# Mutations at a nanobody interface on glycine cleavage system protein H

The patch this binder covers is a mostly greasy strip with charged margins, formed by a strand and loops near the start of the target chain and a helix near its end. The target is bacterial glycine cleavage system protein H, which carries a lipoyl group between the enzymes that break down glycine. The binder is a nanobody, a single antibody domain that makes contact through three loops, CDR1, CDR2 and CDR3.

Structures and binding changes alike are computed: a model scores predicted interfaces, and nothing here is measured.

Target sequence: MNPDRLVFPDDLYYDQKHGWASIDNNVVTQGLTDFGQFIAGNIIFIELPIIGKEMIQGKNLLSIESGKWVGRLPAIISGKIIAINEDLRRKPSLINESPYKKGWFVKMEISNQQEILKLMGSGTDLLNDFIKIEIERYKNIFE

Starting binder sequence: QVQLVESGGGLVQPGRSLRLSCAASGYGVIYLYMAWYRQAPGKQRELVASIIFDVLIKYADSVKGRFTISRDNGKNTVYLQMNSLKPEDTAVYYCNVGKDEYWGQGTQVTVSS

The two are predicted to dock like this:
Amino acid sequence: MNPDRLVFPDDLYYDQKHGWASIDNNVVTQGLTDFGQFIAGNIIFIELPIIGKEMIQGKNLLSIESGKWVGRLPAIISGKIIAINEDLRRKPSLINESPYKKGWFVKMEISNQQEILKLMGSGTDLLNDFIKIEIERYKNIFE
Amino acid sequence: QVQLVESGGGLVQPGRSLRLSCAASGYGVIYLYMAWYRQAPGKQRELVASIIFDVLIKYADSVKGRFTISRDNGKNTVYLQMNSLKPEDTAVYYCNVGKDEYWGQGTQVTVSS
């Protein structure tokens, strides 16, 4: 069952590149938001990072391709890759179909907990303002 | 599962106003798309107004200038202010959330002298 489109779960953190983070103790799971997959279009390829690689917040995490564009997505927080979603190699469209569940990208062990303060929390004015700006920016896709 | 609770329908005379509301109770998400549809007897359900977050608003031509859709920021509650009501506005009005995903049971609006 596909999740509801155009939603932002209230238990996640977000960055300005349409990444989401679920944080459990010192482990983060990162993926692309429902909004992000909607504007990207159907994802046909993803290049996942290697387990054990150290990531820096805001620096390149991975690449994705759709019929419309090829893009790089940054690491939402600094940390060490401890898991990757191998299902995305054979079925990258899981990012579109199930962005918050089956479509996760990586799990990282967080190396700098203070970086959470740079993310947009659910229910905040900061996130609401970001959503408004991005809807206006991409309004032609919404019709 | 999302539950939609509509209110504000009723019987009114032509030229009067009604305000419909729909609260989407539930599960920890914010829906960007919310809408009102209506269905008159013997007709297909038609879009009356839609709103994406509080930014992108659309109206059916038949209600432009008379109806206003709005929502509370960060809440899953949508409103329809219906002014200058006409007999042809008579219908069951349905709340829609998530672009065809969730529908309310409807509230009757009857405009009659």
């Amino acid at each position: 069952m596909n999740p509801d489109r155009l939603v932002f779960p209230d238990d996640l953190y977000y960055d300005q590149k349409h990444g989401w983070a679920s944080i459990d103790n010192n482990v983060v799971t990162q993926g692309l938001t429902d909004f992000g997959q909607f504007i990207a279009g159907n994802i046909i390829f993803i290049e996942l990072p290697i387990i054990g690689k150290e990531m820096i917040q805001g620096k390149n995490l991975l690449s994705i391709e759709s019929g419309k564009w090829v893009g790089r997505l940054p690491a939402i927080i600094s940390g060490k890759i401890i898991a990757i979603n191998e299902d995305l190699r054979r079925k990258p469209s899981l990012i579109n179909e199930s962005p918050y569940k089956k479509g996760w990208f990586v799990k990282m062990e967080i190396s700098n907990q203070q970086e959470i303060l740079k993310l947009m929390g659910s229910g905040t004015d900061l996130l609401n303002d970001f959503i408004k700006i991005e809807i206006e920016r991409y309004k032609n896709i919404f019709e | 599962q999302v539950q939609l609770v509509e209110s504000g329908g009723g019987l009114v005379q032509p030229g009067r106003s009604l305000r419909l509301s729909c609260a989407a109770s539930g599960y920890g998400v914010i829906y960007l798309y919310m809408a009102w549809y209506r269905q008159a007897p013997g007709k297909q359900r038609e879009l009356v107004a839609s709103i994406i977050f509080d930014v992108l608003i659309k109206y059916a031509d038949s209600v432009k200038g008379r109806f206003t859709i709005s929502r509370d920021n960060g809440k899953n509650t949508v409103y329809l202010q219906m002014n200058s009501l006409k007999p042809e506005d008579t219908a069951v009005y349905y709340c829609n959330v998530g672009k065809d995903e969730y529908w309310g049971q409807g509230t009757q609006v009857t405009v009659s002298s």

Residues are numbered sequentially along each chain. On the target, Val7, Phe8 and Pro9 lie in the strand, flanked by loop residues such as Asp4, Arg5, Leu6 and Asp10. The helix presents Ile131, Ile135 and Phe142, with Asn128, Lys132 and Lys139 among them.

In the starting binder, CDR1 runs along the strand side. Gly28, Ile30 and Leu32 make backbone-to-backbone hydrogen bonds with target Asp10, Phe8 and Leu6. CDR2 covers the helix with Ile52, Phe53, Val55 and Leu56, while Asp54 forms a salt bridge with target Lys132. In CDR3, Glu101 sits uncomfortably near target Asp4, which has the same charge.

Each variant below is compared with the incumbent, the best design so far.

## Phe53Trp

Q: Assess whether Phe53Trp, in CDR2, damages binding to the target.

A: It doesn't; binding is predicted to improve, and this variant becomes the incumbent. Phe53 rests against target Asn128, Ile131, Lys132 and Ile135. Trp53 keeps all four, reaches Phe8 as well, and its side chain hydrogen-bonds to the backbone of Asn128. A likely reason is that the larger aromatic ring covers more of this greasy surface while still offering a polar group. New contacts also appear elsewhere, including a salt bridge between binder Lys99 and target Asp4.

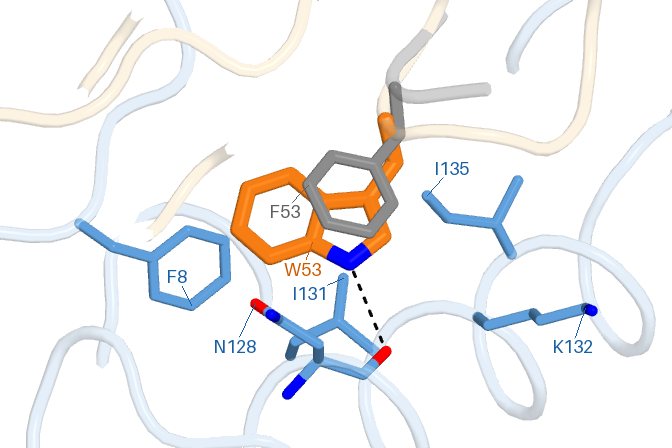
Close-up of Phe53Trp, with the old side chain in gray, the new one in orange, and target residues Phe8, Asn128, Ile131, Lys132 and Ile135 in blue. Each close-up shows one of several predicted models, with close polar atoms joined by dashes; the discussion ignores those that don't recur across predictions.

## Lys99Arg

Q: Tell me whether the Lys99Arg variant, changed in CDR3, gains or loses affinity for the target.

A: It is predicted to lose affinity, so the incumbent keeps Lys99. Both side chains are positively charged, and both lie against target Asp4 and form a salt bridge with it. The local contacts therefore don't explain the drop. Elsewhere, Trp53 loses its contact with target Phe8, and binder Asn73 loses a hydrogen bond to Asn128; whether those losses cause the decline is uncertain.

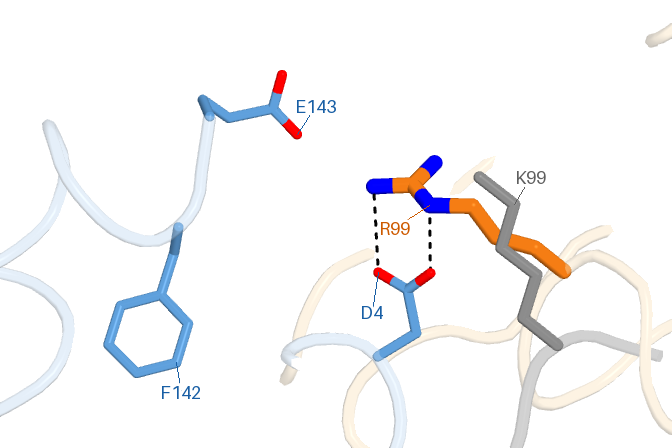
Close-up of Lys99Arg, with target residues Asp4, Phe142 and Glu143.

## Ile30Pro

Q: Is Ile30Pro, in CDR1, a gain-of-affinity substitution?

A: No, it is predicted to reduce affinity by a large margin, and the incumbent stands. Ile30 serves the interface through its backbone, which hydrogen-bonds with the backbone of target Phe8. The model finds no dependable placement for Pro30, so its contacts can't be read. The probable problem is proline's rigid ring, which restricts the backbone exactly where the backbone does the work.

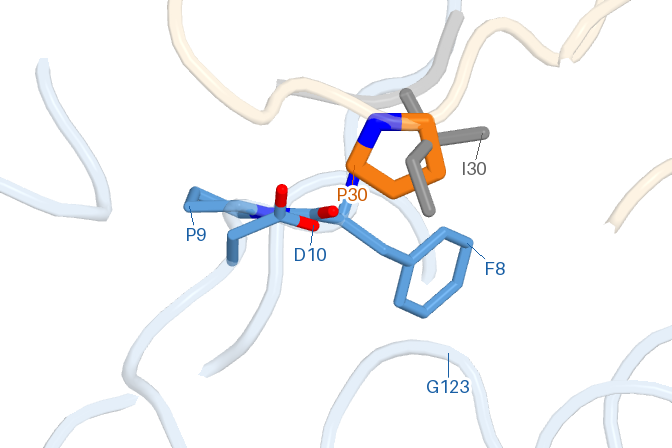
Close-up of Ile30Pro, with target residues Phe8, Pro9, Asp10 and Gly123.

## Leu32Trp

Q: Would Leu32Trp, also in CDR1, strengthen how the binder grips the target?

A: No, it is predicted to weaken the grip greatly, and Leu32 stays in the incumbent. Leu32 shares a backbone hydrogen bond with target Leu6, and its side chain nestles against Leu6 and Phe142. Trp32 has no reliable modelled position. Tryptophan is greasy enough for these neighbors, so its much greater bulk is the likelier difficulty.

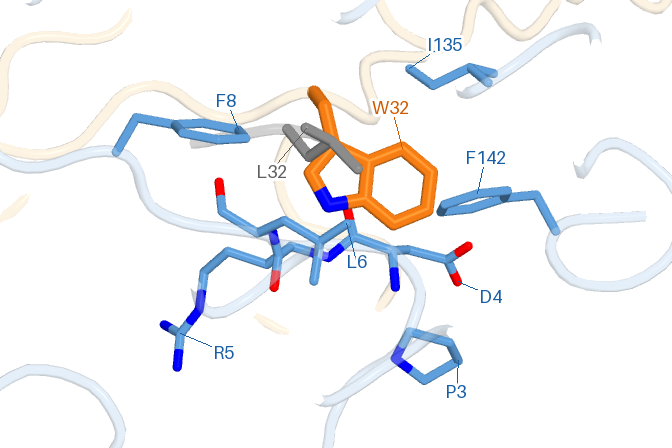
Close-up of Leu32Trp, with target residues including Leu6, Phe8, Ile135 and Phe142.

## Gly28Asn, Ile30Asn and Val55Ile

Q: True or false: Gly28Asn, Ile30Asn and Val55Ile together make the binder a weaker binder of the target.

A: True, it is predicted to become much weaker, and none of the three mutations is carried forward. Gly28 and Ile30, in CDR1, hold target Asp10 and Phe8 through backbone hydrogen bonds. Val55, in CDR2, sits against Lys132, Ile135 and Glu136 on the helix. None of the replacements can be placed with confidence. Swapping greasy Ile30 for polar asparagine may contribute, but the mutations came together, so the blame can't be divided.

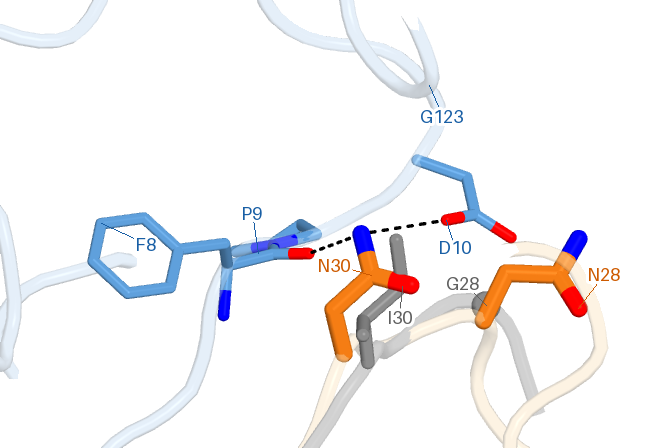
Close-up of Ile30Asn and Gly28Asn, with target residues Phe8, Pro9, Asp10 and Gly123.

## Tyr31Glu

Q: Assess whether Tyr31Glu, in CDR1, damages binding to the target.

A: It does; binding is predicted to suffer, and the incumbent retains Tyr31. The tyrosine lies against target Val7, a small greasy residue. Glu31 has no trustworthy placement in the model. A negative charge is probably a poor partner for Val7, which offers it nothing to pair with.

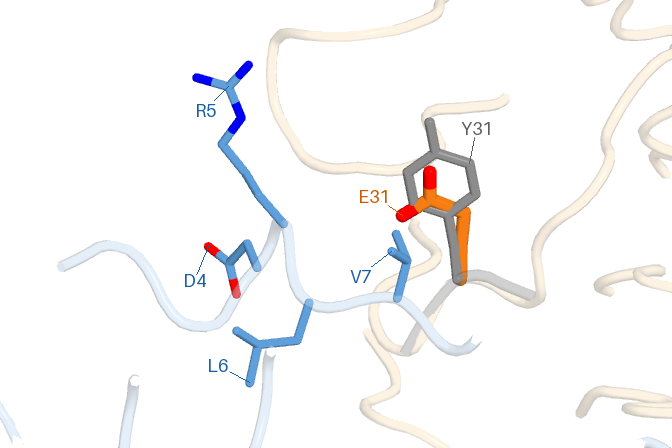
Close-up of Tyr31Glu, with target residues Asp4, Arg5, Leu6 and Val7.

## Ile30Leu

Q: Tell me whether the Ile30Leu variant gains or loses affinity for the target.

A: It is predicted to lose affinity, so Ile30 remains in the incumbent. Leu30 keeps the backbone hydrogen bond with target Phe8, and the two side chains are equally greasy and equal in size. Nothing at the position itself accounts for the result. The model does drop contacts elsewhere: Leu32 with Phe142, Trp53 with Phe8, and Asn73 with Asn128.

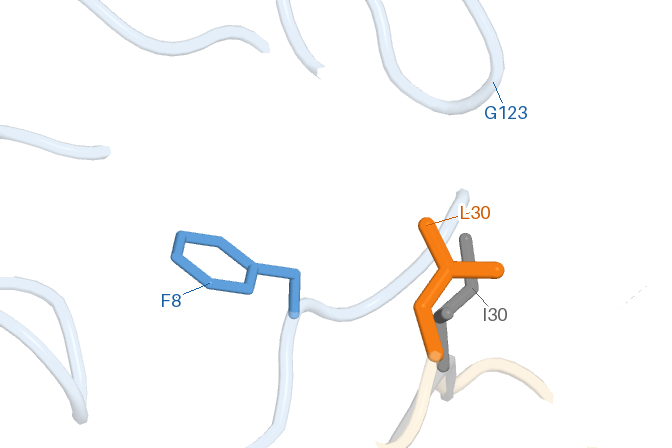
Close-up of Ile30Leu, with target residues Phe8 and Gly123.

## Trp53Ser

Q: Is Trp53Ser, in CDR2, a gain-of-affinity substitution?

A: No, it is predicted to reduce affinity severely, and the incumbent keeps Trp53. The tryptophan covers target Phe8, Asn128, Ile131, Lys132 and Ile135, and its side chain hydrogen-bonds to the backbone of Asn128. Ser53 has no dependable pose. Serine is small and polar, so it probably can't replace the broad greasy contact that an aromatic ring provides here.

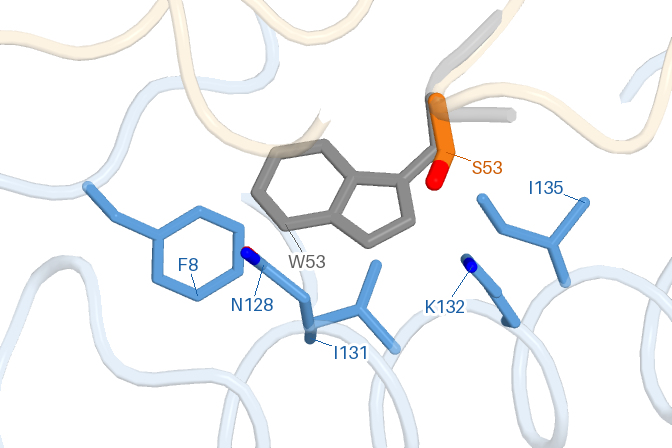
Close-up of Trp53Ser, with target residues Phe8, Asn128, Ile131, Lys132 and Ile135.

## Glu101Ile

Q: Would Glu101Ile, in CDR3, strengthen how the binder grips the target?

A: No, binding is predicted to stay roughly where it was, and the incumbent is unchanged. In the incumbent, Glu101 touches target Arg5 and forms a salt bridge with it. Ile101 gives up the charge pairing but still rests against Arg5. Perhaps that remaining contact makes up for much of the lost salt bridge.

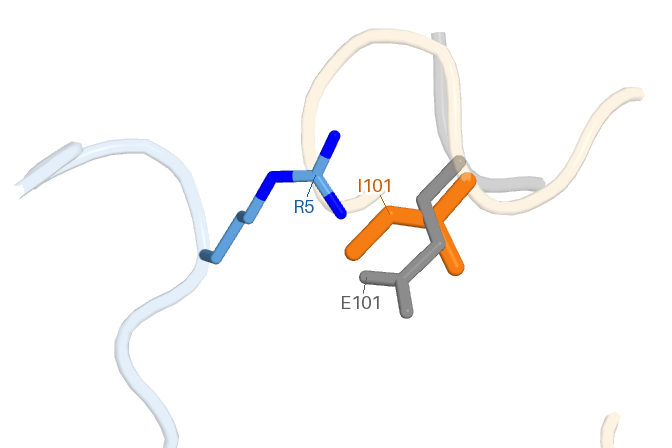
Close-up of Glu101Ile, with target residue Arg5.

## Val29Asn, Tyr33Asn and Trp53Tyr

Q: True or false: Val29Asn, Tyr33Asn and Trp53Tyr together make the binder a weaker binder of the target.

A: False; its predicted binding barely shifts, though the variant doesn't replace the incumbent. In CDR1, Asn29 keeps Val29's contacts with target Val7 and Pro9 and adds a side-chain hydrogen bond to the backbone of Asp10. Asn33 trades Tyr33's packing against Asp4 for a hydrogen bond to that residue's backbone. In CDR2, Tyr53 remains on Asn128, Ile131, Lys132 and Ile135, but loses Phe8. Gly28 also loses its hydrogen bond with Asp10. Gains and losses may offset one another, and the individual effects can't be separated.

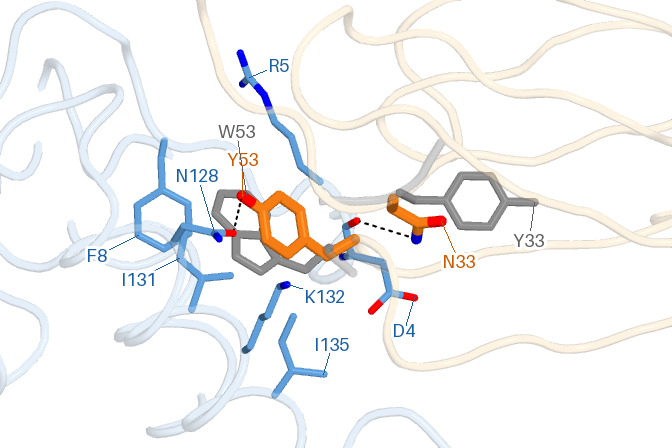
Close-up of Trp53Tyr and Tyr33Asn, with target residues including Asp4, Phe8, Asn128, Ile131 and Ile135.

## Val29Tyr

Q: Assess whether Val29Tyr, in CDR1, damages binding to the target.

A: It doesn't; binding is predicted to improve, and Tyr29 enters the incumbent. Val29 lies against target Val7 and Pro9, and Tyr29 touches the same two residues. The listed contacts therefore don't explain the gain. Tyrosine's larger aromatic surface may cover these greasy neighbors more fully, but that is only an inference.

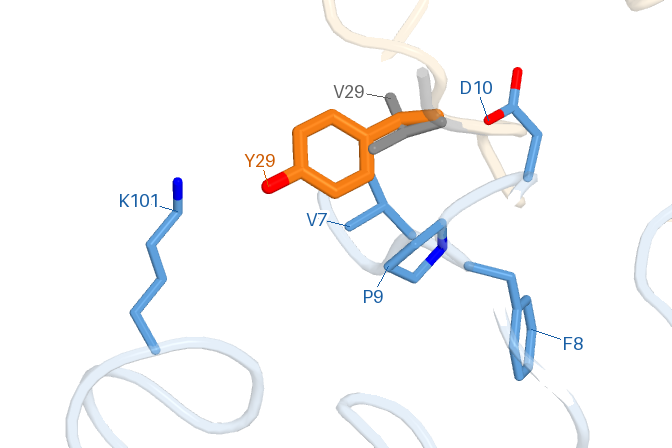
Close-up of Val29Tyr, with target residues including Val7, Phe8, Pro9 and Asp10.

## Val55Trp

Q: Tell me whether the Val55Trp variant, changed in CDR2, gains or loses affinity for the target.

A: It is predicted to lose a great deal of affinity, and the incumbent keeps Val55. This compact side chain meets target Lys132, Ile135 and Glu136 along the helix. The model can't settle on a position for Trp55. Size is the likely obstacle, since tryptophan is far bulkier than valine.

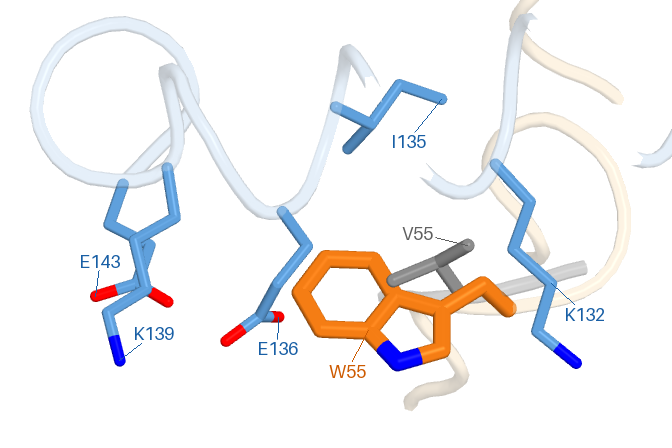
Close-up of Val55Trp, with target residues Lys132, Ile135, Glu136, Lys139 and Glu143.

## Tyr31Val, Leu56Ile and Gly98Pro

Q: Is the combination of Tyr31Val, Leu56Ile and Gly98Pro a gain-of-affinity change?

A: Yes, affinity is predicted to improve, and all three mutations join the incumbent. In CDR1, Val31 makes only slight contact with target Leu6 and Val7, less than Tyr31 made with Val7. In CDR2, Leu56 meets Ile135, whereas Ile56 also meets Lys139, Phe142 and Glu143. In CDR3, Gly98 grazes Asp4 and Arg5; Pro98 packs against Asp4, and its backbone hydrogen-bonds to Arg5. The broader contacts at 56 and 98 may help, but no variant isolates any of the three.

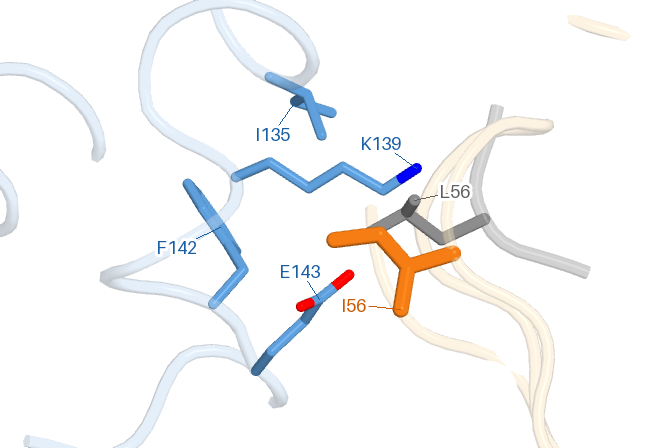
Close-up of Leu56Ile, with target residues Ile135, Lys139, Phe142 and Glu143.

## Tyr33Asn

Q: Would Tyr33Asn, in CDR1, strengthen how the binder grips the target?

A: No, it is predicted to weaken the grip, so Tyr33 stays in the incumbent. Tyr33 packs against target Asp4. Asn33 does too, and adds a hydrogen bond to it, yet the variant still falls behind. Asparagine's smaller, non-aromatic side chain may simply offer less surface. Contacts also slip elsewhere: Pro98 loses its hydrogen bond to Arg5, and Ile56 its contact with Glu143.

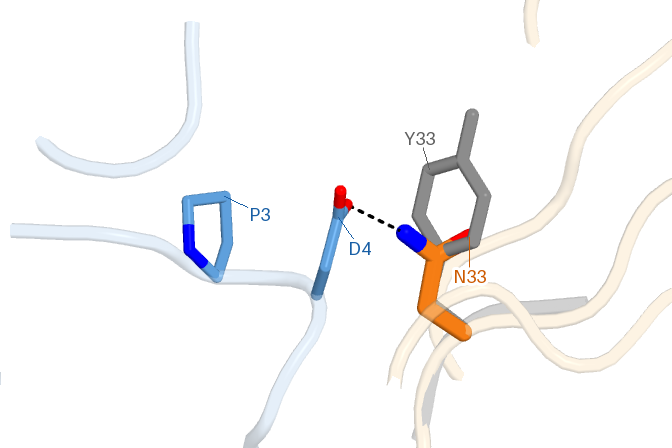
Close-up of Tyr33Asn, with target residues Pro3 and Asp4.

## Asp54Trp

Q: True or false: Asp54Trp, in CDR2, makes the binder a weaker binder of the target.

A: True, it is predicted to become weaker, and the incumbent retains Asp54. The aspartate lies against target Lys132 and forms a salt bridge with it. Trp54 still covers Lys132 and adds contact with Asn128, but it has no charge. Losing the attraction between opposite charges probably costs more than the extra packing returns.

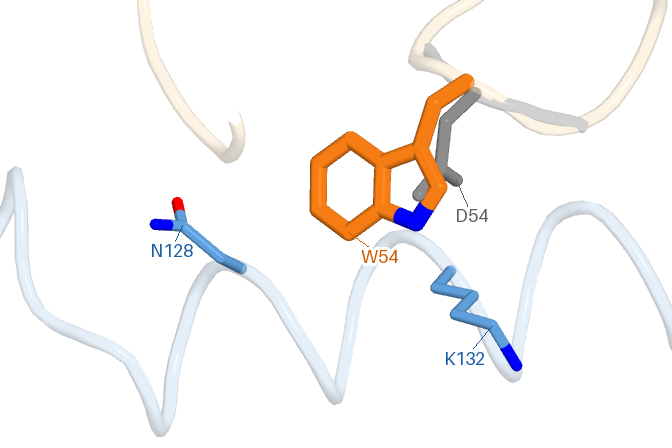
Close-up of Asp54Trp, with target residues Asn128 and Lys132.

## Ile57Pro

Q: Assess whether Ile57Pro, near the end of CDR2, damages binding to the target.

A: It doesn't; binding is predicted to improve, and Pro57 is carried forward. Neither Ile57 nor Pro57 keeps a steady contact with the target, so direct contact can't account for the gain. A few contacts appear elsewhere: Ile30 with target Phe8, Ile52 with Ile135, and Lys99 with Arg5. How the mutation might lead to them remains unclear.

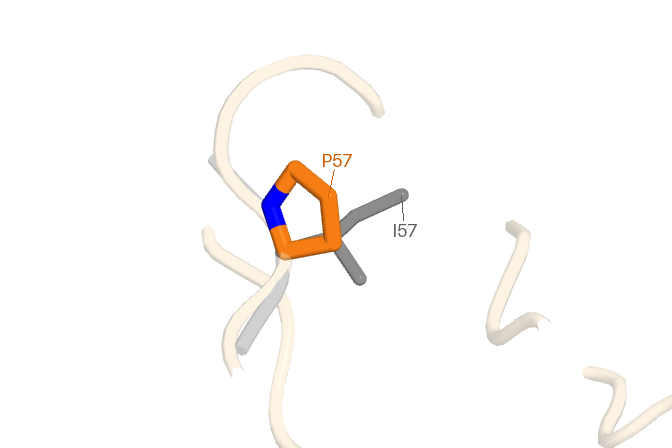
Close-up of Ile57Pro, where no target residue is close enough to be drawn.

## The design that results

The best design is the Ile57Pro variant, which also carries Phe53Trp, Val29Tyr, Tyr31Val, Leu56Ile and Gly98Pro. Its binding is predicted to be far better than the starting design's, and its interface is modelled with confidence.

Final binder sequence: QVQLVESGGGLVQPGRSLRLSCAASGYGYIVLYMAWYRQAPGKQRELVASIIWDVIPKYADSVKGRFTISRDNGKNTVYLQMNSLKPEDTAVYYCNVPKDEYWGQGTQVTVSS

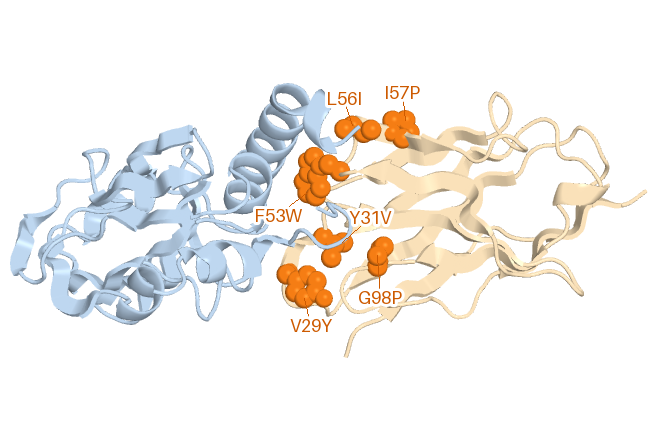
The whole final complex, with the target in pale blue, the binder in pale orange, and side chains that differ from the start as orange spheres.

## What this target wants from a binder

The predictions favor a broad aromatic side chain at binder position 53, over target Ile131 and Ile135. Tryptophan outperforms phenylalanine there, and serine fails badly; tyrosine was tried only alongside other mutations, with little net change. Around it, compact greasy residues suit the helix. Val55 and Leu32 are best kept, since tryptophan at either position is predicted to be very costly. Ile56 looks favorable, but it arrived in a group.

Along the target's strand side, the backbone matters. Gly28 and Ile30 are worth preserving, and proline at 30 is one to avoid. Even leucine at 30 is predicted to be worse, for reasons the contacts don't show. Tyrosine is favored at 29 and 33, while glutamate at 31 is not.

Charge calls for care. An aspartate at 54 suits target Lys132 better than a large neutral ring does. Lys99 is preferred to arginine, although both pair with Asp4. Position 101 is more forgiving, with glutamate and isoleucine predicted to be about equal beside Arg5.

Proline is not bad everywhere: it is favored at 57, away from the target, and is part of a favorable group at 98. What the predictions discourage is proline at a backbone contact such as 30, excess bulk at 32 or 55, and a small polar residue at 53.